A two-helix minibinder against a carboxypeptidase regulatory-like domain

A phenylalanine on a short helix is the only aromatic residue in this binding site, which belongs to a carboxypeptidase regulatory-like domain-containing protein from Lacipirellula parvula. Its partner here is an 82-residue minibinder built from two helices.

Target sequence: MKNLICKAPARRRTATWLIASGMLLGCGDGHPPLAPVSGVVTFGGKPVETGTIAFHQPGGRSAAGALGPGGAYKLTTFEAGDGALLGTHKVVIDAVRVSGGPPPAKSFADEIKQSQMPQTSAGPTVQRLVPENYASQTSTPLEAEVKSEDNVINFHLKK

Starting binder sequence: DVEDEALLEIIAMYSGYIKRRKRYIREIKGLLRNEGDSLSGAERRYLLRGLRFFYRKLRRDYRMRRRYRRRYERRQRAKAAQ

This is the structural model for those sequences.
Amino acid sequence: MKNLICKAPARRRTATWLIASGMLLGCGDGHPPLAPVSGVVTFGGKPVETGTIAFHQPGGRSAAGALGPGGAYKLTTFEAGDGALLGTHKVVIDAVRVSGGPPPAKSFADEIKQSQMPQTSAGPTVQRLVPENYASQTSTPLEAEVKSEDNVINFHLKK
Amino acid sequence: DVEDEALLEIIAMYSGYIKRRKRYIREIKGLLRNEGDSLSGAERRYLLRGLRFFYRKLRRDYRMRRRYRRRYERRQRAKAAQ
Repeated sequence: MKNLICKAPARRRTATWLIASGMLLGCGDGHPPLAPVSGVVTFGGKPVETGTIAFHQPGGRSAAGALGPGGAYKLTTFEAGDGALLGTHKVVIDAVRVSGGPPPAKSFADEIKQSQMPQTSAGPTVQRLVPENYASQTSTPLEAEVKSEDNVINFHLKK
Repeated sequence: DVEDEALLEIIAMYSGYIKRRKRYIREIKGLLRNEGDSLSGAERRYLLRGLRFFYRKLRRDYRMRRRYRRRYERRQRAKAAQ
């Protein structure tokens, strides 16, 4: 059987067992072809630094990533950073956060002092950071093609 | 779903505000009831102004929490209908 070849030489040297492990993972365990996908997202010229991006394809597993500093993202389908399935995807981007309102008072004394002062701020609200149409597969105008290479795909969202 | 997470977060924030406002209202009422004889007229007016303020904020906090709860519930019903 084939186990004699892989086991005997690799056990003697640490570099050899690392190479053998890599070859087994690279043998095409039948997983769909993926390609790395990264990029940046802006809205009105400003980076979208929170929220999610997802790539959807009929009959295929979706890829997703979080938006970070500078609007940067990297897609994951199965294992971190492995990208997306090849082909054309609909792209969904959504970002919503709680914002506004005064900072919390630290004590009863602080808050009762505030009661004696003019009121100048509203309470916190939910704020959409991108238009809602980008957040649904049925309404998104965004598409992207994932090719068999390292894909850098940027999105510049408009009102 | 990032909007659902934001809605749950803001609902929790307003719930915390409500709890704190109720505690401070109880504290002011306790001071007025238990130490009323030792309060100056100015001290009493200060506490009453604070009391009006906390009730006003409490009413707003309830209104805002109800608004965001309704928005969250509508979203859950819409998802269940799909």

That phenylalanine is the target's Phe108, and it shares its helix with Glu111, Ile112 and Ser115. The rest of the site is largely a patch of strand and loop that includes Val96, Val98, Pro124 and Val126. The binder's first helix spans both areas, with its second helix alongside.

All structures and changes in binding described here come from computation, not measurement. Each variant is built on the best design so far, called the current lead, and compared with it.

1. The Arg21His variant's affinity for the target is estimated to be lower than that of the starting design. Arg21, on the binder's first helix, forms a salt bridge with the target's Glu111. Histidine is shorter and usually uncharged, so it offers a different kind of partner, but this variant cannot be placed reliably on the target and the cause of the drop stays open. The starting design remains the lead.

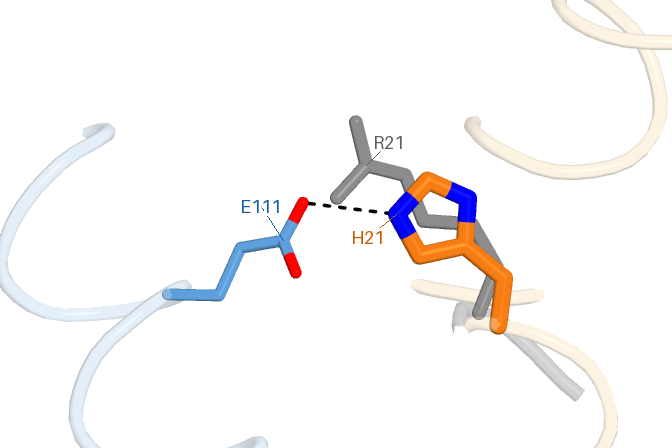
Arg21His beside the target's Glu111, with the old side chain in gray, the new one in orange and the target's residues in blue. In every panel, a dashed line is a polar contact in that particular model; only those that persist from model to model count as bonds in the text.

2. The thing to know about Met13Leu is that it is predicted to strengthen the interaction with the target. Met13, in the first helix, touches the target's Val98 and Pro124, while leucine touches only Pro124. The binder's Glu3 also ends up near the target's Asp94, a pairing of like charges, so the contacts alone do not explain the gain. Perhaps leucine, which is less flexible and sits comfortably in helices, costs less to settle against the proline ring. Leu13 is carried forward.

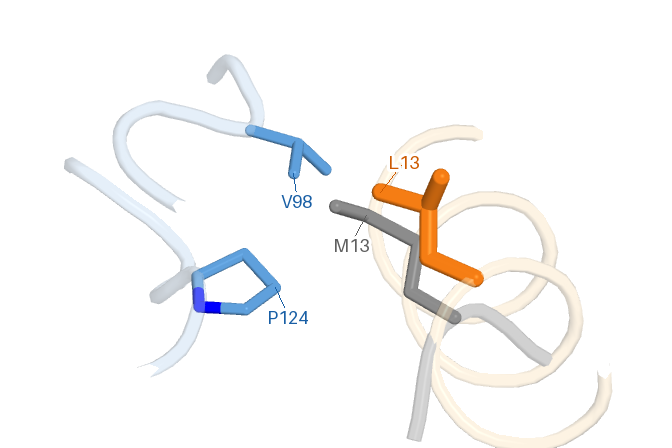
Met13Leu with the target's Val98 and Pro124.

3. Per the model, Ala12Gly/Arg49Asn probably boosts affinity for the target. Position 12 is in the first helix and position 49 in the second. Although Arg49 touches the target's Gln116 in the starting design, neither position makes a consistent contact in the current lead or in this variant. Elsewhere, the binder's Tyr14 gains a contact with the target's Gly123, which may reflect a small change in how the helix sits. The benefit cannot be assigned to either substitution, and both join the lead.

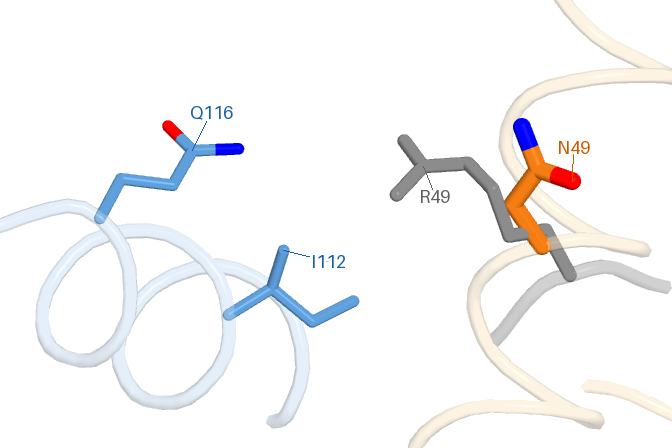
Arg49Asn with the target's Ile112 and Gln116.

4. With Ile28Arg in place, the binder is expected to underperform the current lead by a wide margin. Ile28, late in the first helix, rests against the target's Phe108, a hydrocarbon side chain meeting an aromatic ring. The arginine variant yields no trustworthy bound structure. A likely reason is that a long, charged side chain is a poor replacement in a spot that would otherwise be sheltered from water. Ile28 stays.

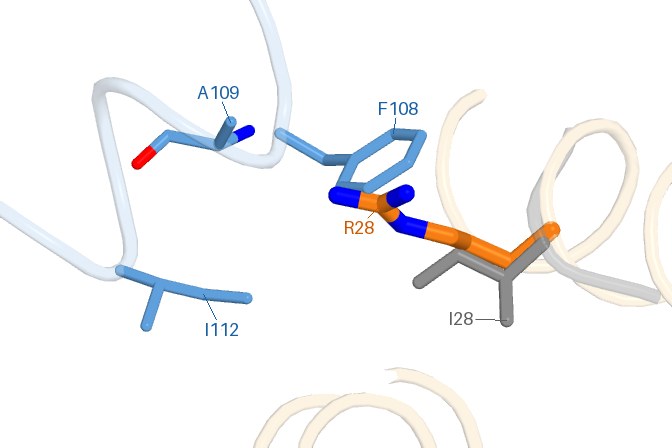
Ile28Arg, overlaid on the earlier design's pose, with the target's Phe108, Ala109 and Ile112.

5. Judged against the current lead, the Leu13Phe variant's predicted hold on the target is much looser. Phenylalanine keeps leucine's contact with the target's Pro124 and also reaches Val98, as methionine did. However, the binder's Ile10 loses Val98 and its Tyr14 loses Gly123. The rigid ring may be crowding its neighbours out of position, so a side chain that touches more of the target can still make a poorer interface. The lead keeps Leu13.

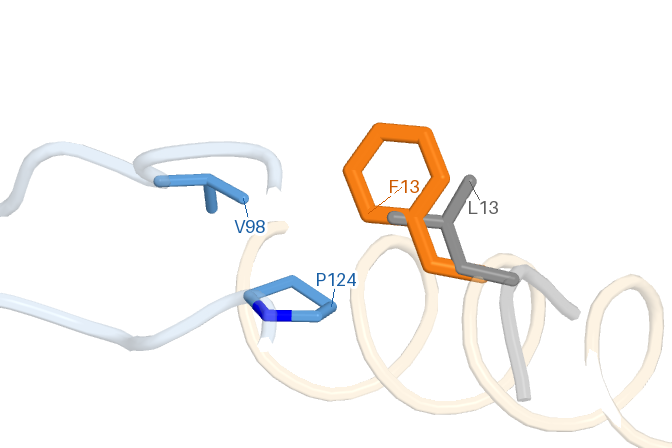
Leu13Phe with the target's Val98 and Pro124.

6. For Arg21His, now made on the current lead, computed binding to the target is higher. In place of arginine's salt bridge, His21 forms a hydrogen bond with the target's Glu111 and lies against it, suggesting that a compact polar ring can suit this spot. The same substitution fared worse in variant 1, before positions 12, 13 and 49 changed. Its effect therefore seems to depend on the rest of the binder, though the contacts do not show how. His21 is adopted.

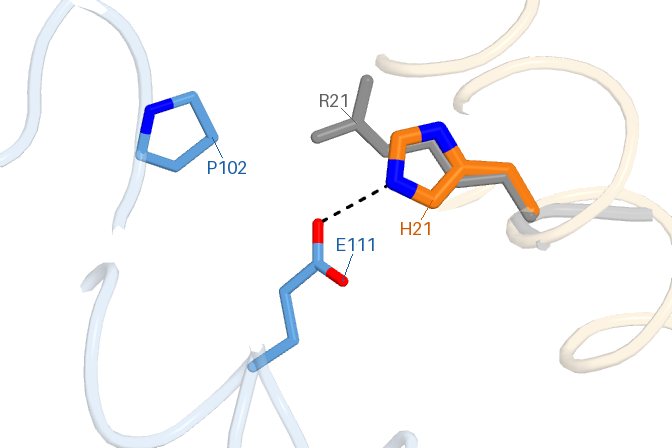
Arg21His with the target's Pro102 and Glu111.

7. The Tyr24Gln variant's affinity for the target is estimated to be far below that of the current lead. Tyr24, about a turn along the helix from His21, spreads its ring across the target's Ser107, Phe108 and Glu111. With glutamine, the binder's position on the target becomes uncertain. Glutamine can form hydrogen bonds, but it probably cannot replace the broad aromatic surface covering the start of the target's helix. Tyr24 is retained.

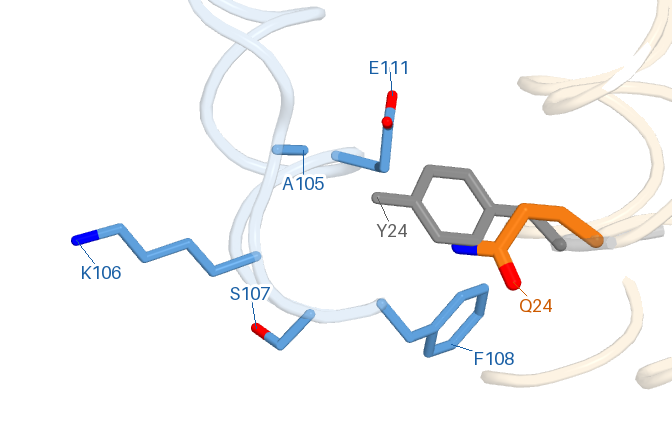
Tyr24Gln with the target's Ala105, Lys106, Ser107, Phe108 and Glu111.

8. The thing to know about Ile10Leu/Gly50Gln is that it is predicted to weaken the interaction sharply. Ile10, in the first helix, nestles among the target's Val98, Pro124, Thr125 and Val126, while Gly50, in the second, only grazes the target's Ile112. No dependable pose emerges for the variant. Leucine branches at a different carbon and may fit Ile10's niche poorly, or glutamine may need room that glycine leaves free. The two effects cannot be separated, and neither substitution is kept.

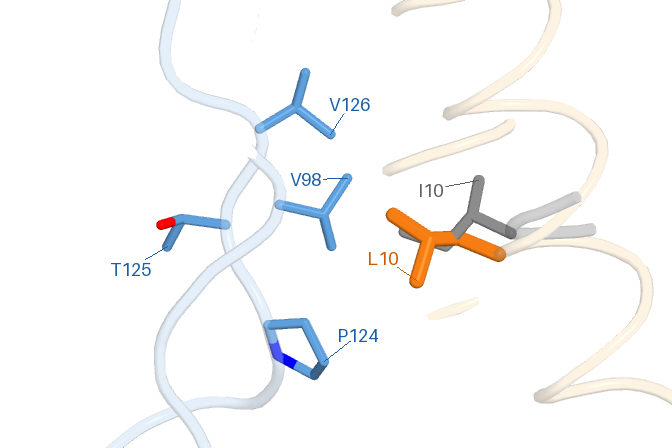
Ile10Leu with the target's Val98, Pro124, Thr125 and Val126.

9. Per the model, Leu13Phe/Arg20Pro probably lowers affinity a great deal. In the lead, Leu13 meets the target's Pro124 and Arg20 forms a salt bridge with its Glu111, but the variant's contacts are too uncertain to read. Proline removes the positive charge and, lacking a backbone NH, tends to disrupt the middle of a helix. Still, Leu13Phe alone already did badly in variant 5, so proline's share of the loss is unknown. The lead is unchanged.

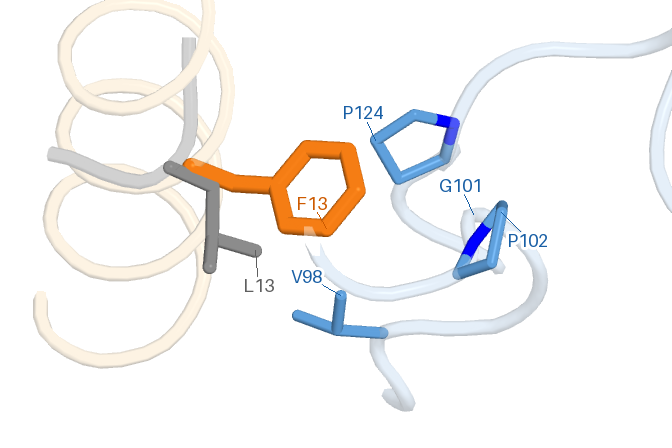
Leu13Phe with the target's Val98, Gly101, Pro102 and Pro124.

10. With Ala6Asp/Phe54Ile in place, the binder is expected to fall far short of the current lead. Ala6, early in the first helix, touches the target's Val96, and Phe54 reaches from the second helix to the target's Phe108, Glu111 and Ile112. The variant has no convincing docked arrangement. Aspartate brings charge to a nonpolar contact, and isoleucine lacks the reach of a phenyl ring, so either could be responsible. Both are set aside.

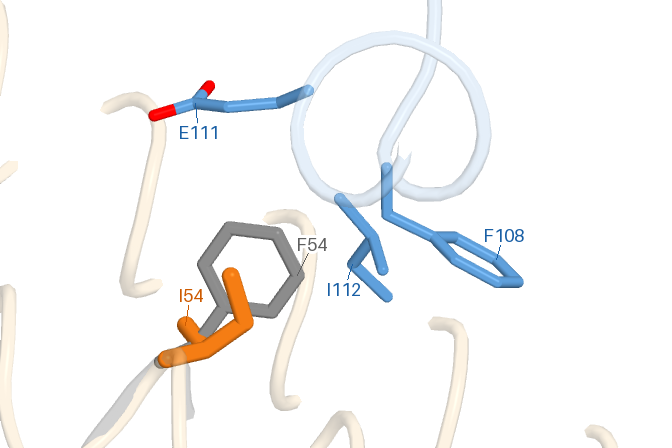
Phe54Ile, superimposed on the earlier design's pose, with the target's Phe108, Glu111 and Ile112.

11. Judged against the current lead, the Phe53Leu variant's modelled hold on the target is firmer. At this second-helix position, leucine touches the target's Ile112 and Ser115 just as phenylalanine does. The differences appear nearby: the binder's Tyr24 gains a hydrogen bond to the backbone of the target's Ser107, and its Lys57 gains one to Ser115. The smaller side chain plausibly preserves the nonpolar contact while letting these polar groups line up. Leu53 becomes part of the lead.

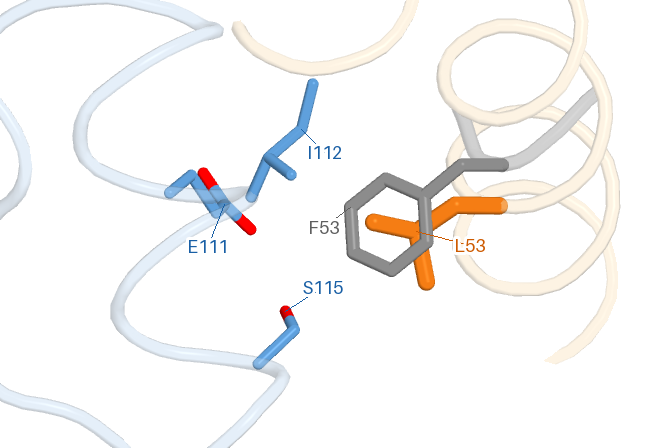
Phe53Leu with the target's Glu111, Ile112 and Ser115.

12. For Ile10Met/Phe54Ile, computed binding to the target is much lower. These substitutions alter Ile10, which sits between the target's Val98 and Pro124 to Val126, and Phe54, which lies against the target's helix. The resulting complex cannot be modelled with confidence. Both replacements are hydrophobic, suggesting that shape matters at one or both positions. Phe54Ile also appears in variant 10, but never alone, so it cannot take the blame by itself. Ile10 and Phe54 stay.

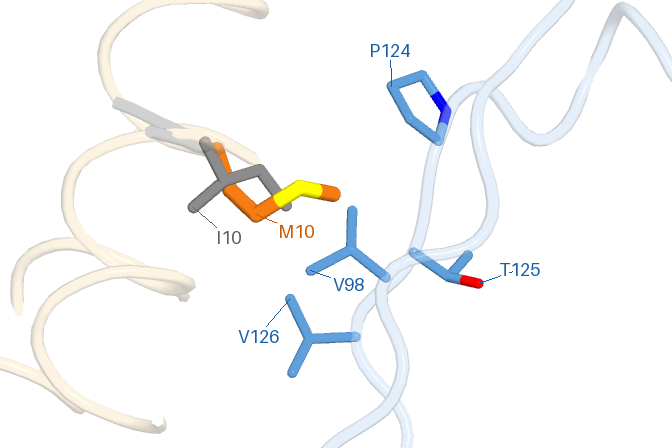
Ile10Met with the target's Val98, Pro124, Thr125 and Val126.

13. The Ala6Lys/Leu31Asn variant's affinity for the target is estimated to be much lower than that of the current lead. Ala6 now lies against the target's Arg97, and Leu31, at the far end of the first helix, against its Phe108. Where the variant would sit is unclear. Lysine could bring bulk and positive charge too near the arginine, while asparagine could deprive the phenylalanine of a nonpolar neighbour. Neither effect is isolated, and the lead stands.

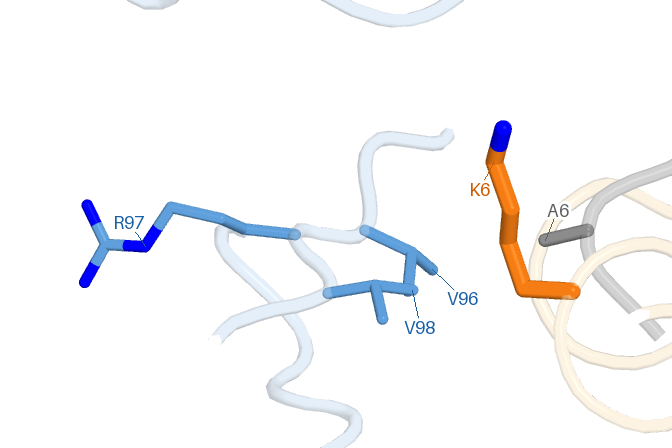
Ala6Lys with the target's Val96, Arg97 and Val98.

14. The thing to know about Tyr24Ser is that it is predicted to weaken the interaction greatly. Serine still touches the target's Phe108, but gives up tyrosine's contacts with Ser107 and Glu111, including the hydrogen bond to the Ser107 backbone. The binder's Glu27 and Leu31 also lose Phe108, and relief of a like-charge pairing between its Asp1 and the target's Asp94 evidently does not compensate. Together with the glutamine result, this suggests that the large ring helps seat this whole stretch of helix. Tyr24 stays.

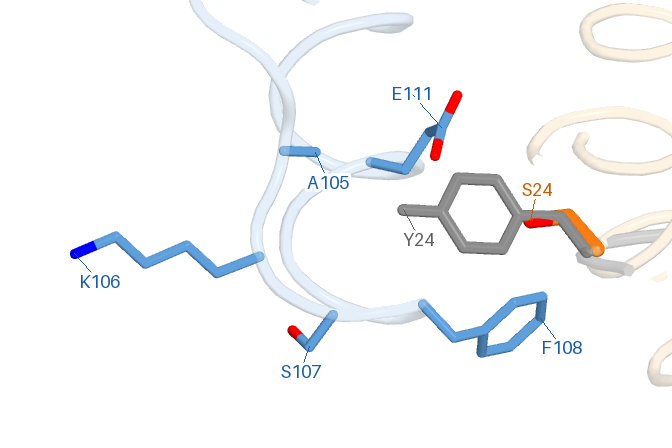
Tyr24Ser with the target's Ala105, Lys106, Ser107, Phe108 and Glu111.

15. Per the model, His21Lys probably lowers affinity steeply. Lysine swaps histidine's hydrogen bond to the target's Glu111 for a salt bridge, and the binder's Lys57 packs against Ser115. Meanwhile, Tyr24 loses its hydrogen bond to the target's Ser107 backbone, and the binder's Glu27 and Leu31 come away from Phe108. In this background, a long charged side chain may reach Glu111 at the expense of the fit farther along the helix. His21 is retained.

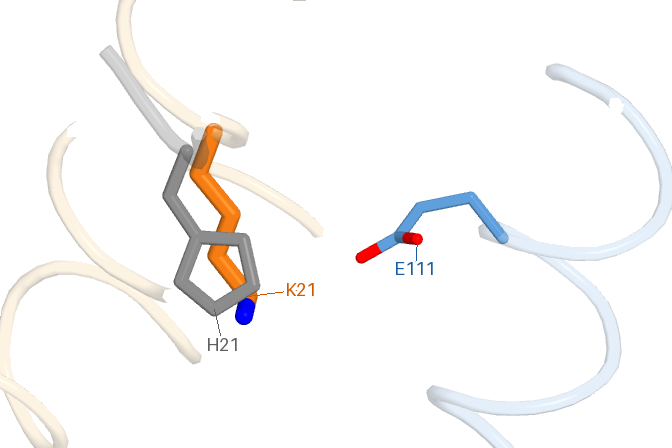
His21Lys with the target's Glu111.

The best design overall is variant 11, which carries Ala12Gly/Met13Leu/Arg21His/Arg49Asn/Phe53Leu. It is predicted to bind far better than the starting design, and its interface is modelled with confidence.

Final binder sequence: DVEDEALLEIIGLYSGYIKRHKRYIREIKGLLRNEGDSLSGAERRYLLNGLRLFYRKLRRDYRMRRRYRRRYERRQRAKAAQ

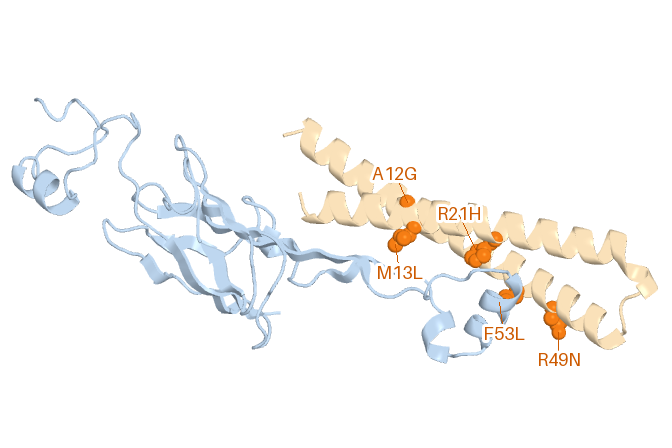
The whole final complex, with the target in pale blue, the binder in pale orange and the side chains that differ from the start as orange spheres.

The predictions favor a binder that surrounds the target's Phe108 with aromatic and nonpolar side chains. The clearest cases are tyrosine at binder position 24, which also bonds to the Ser107 backbone, and isoleucine at 28. Leu31 and Phe54 complete that cluster, and Ile10 fills the niche beside the target's Val98 and Pro124, although these three are only ever changed in pairs of substitutions. Near Ile10, the small Ala6 lies against the target's strand, and the binder's Tyr14 and Tyr68 form hydrogen bonds to the backbone of Pro124 and Val126 respectively.

At positions 13 and 53, the predictions prefer leucine to phenylalanine. At the target's Glu111, the best design combines salt bridges from Arg20 and Lys57 with a hydrogen bond from His21, a residue favored only once the earlier substitutions are in place. The changes to avoid, on these predictions, are smaller polar residues at 24, arginine at 28, a bulky ring at 13 and lysine at 21, where gaining a salt bridge comes with lost contacts around Phe108.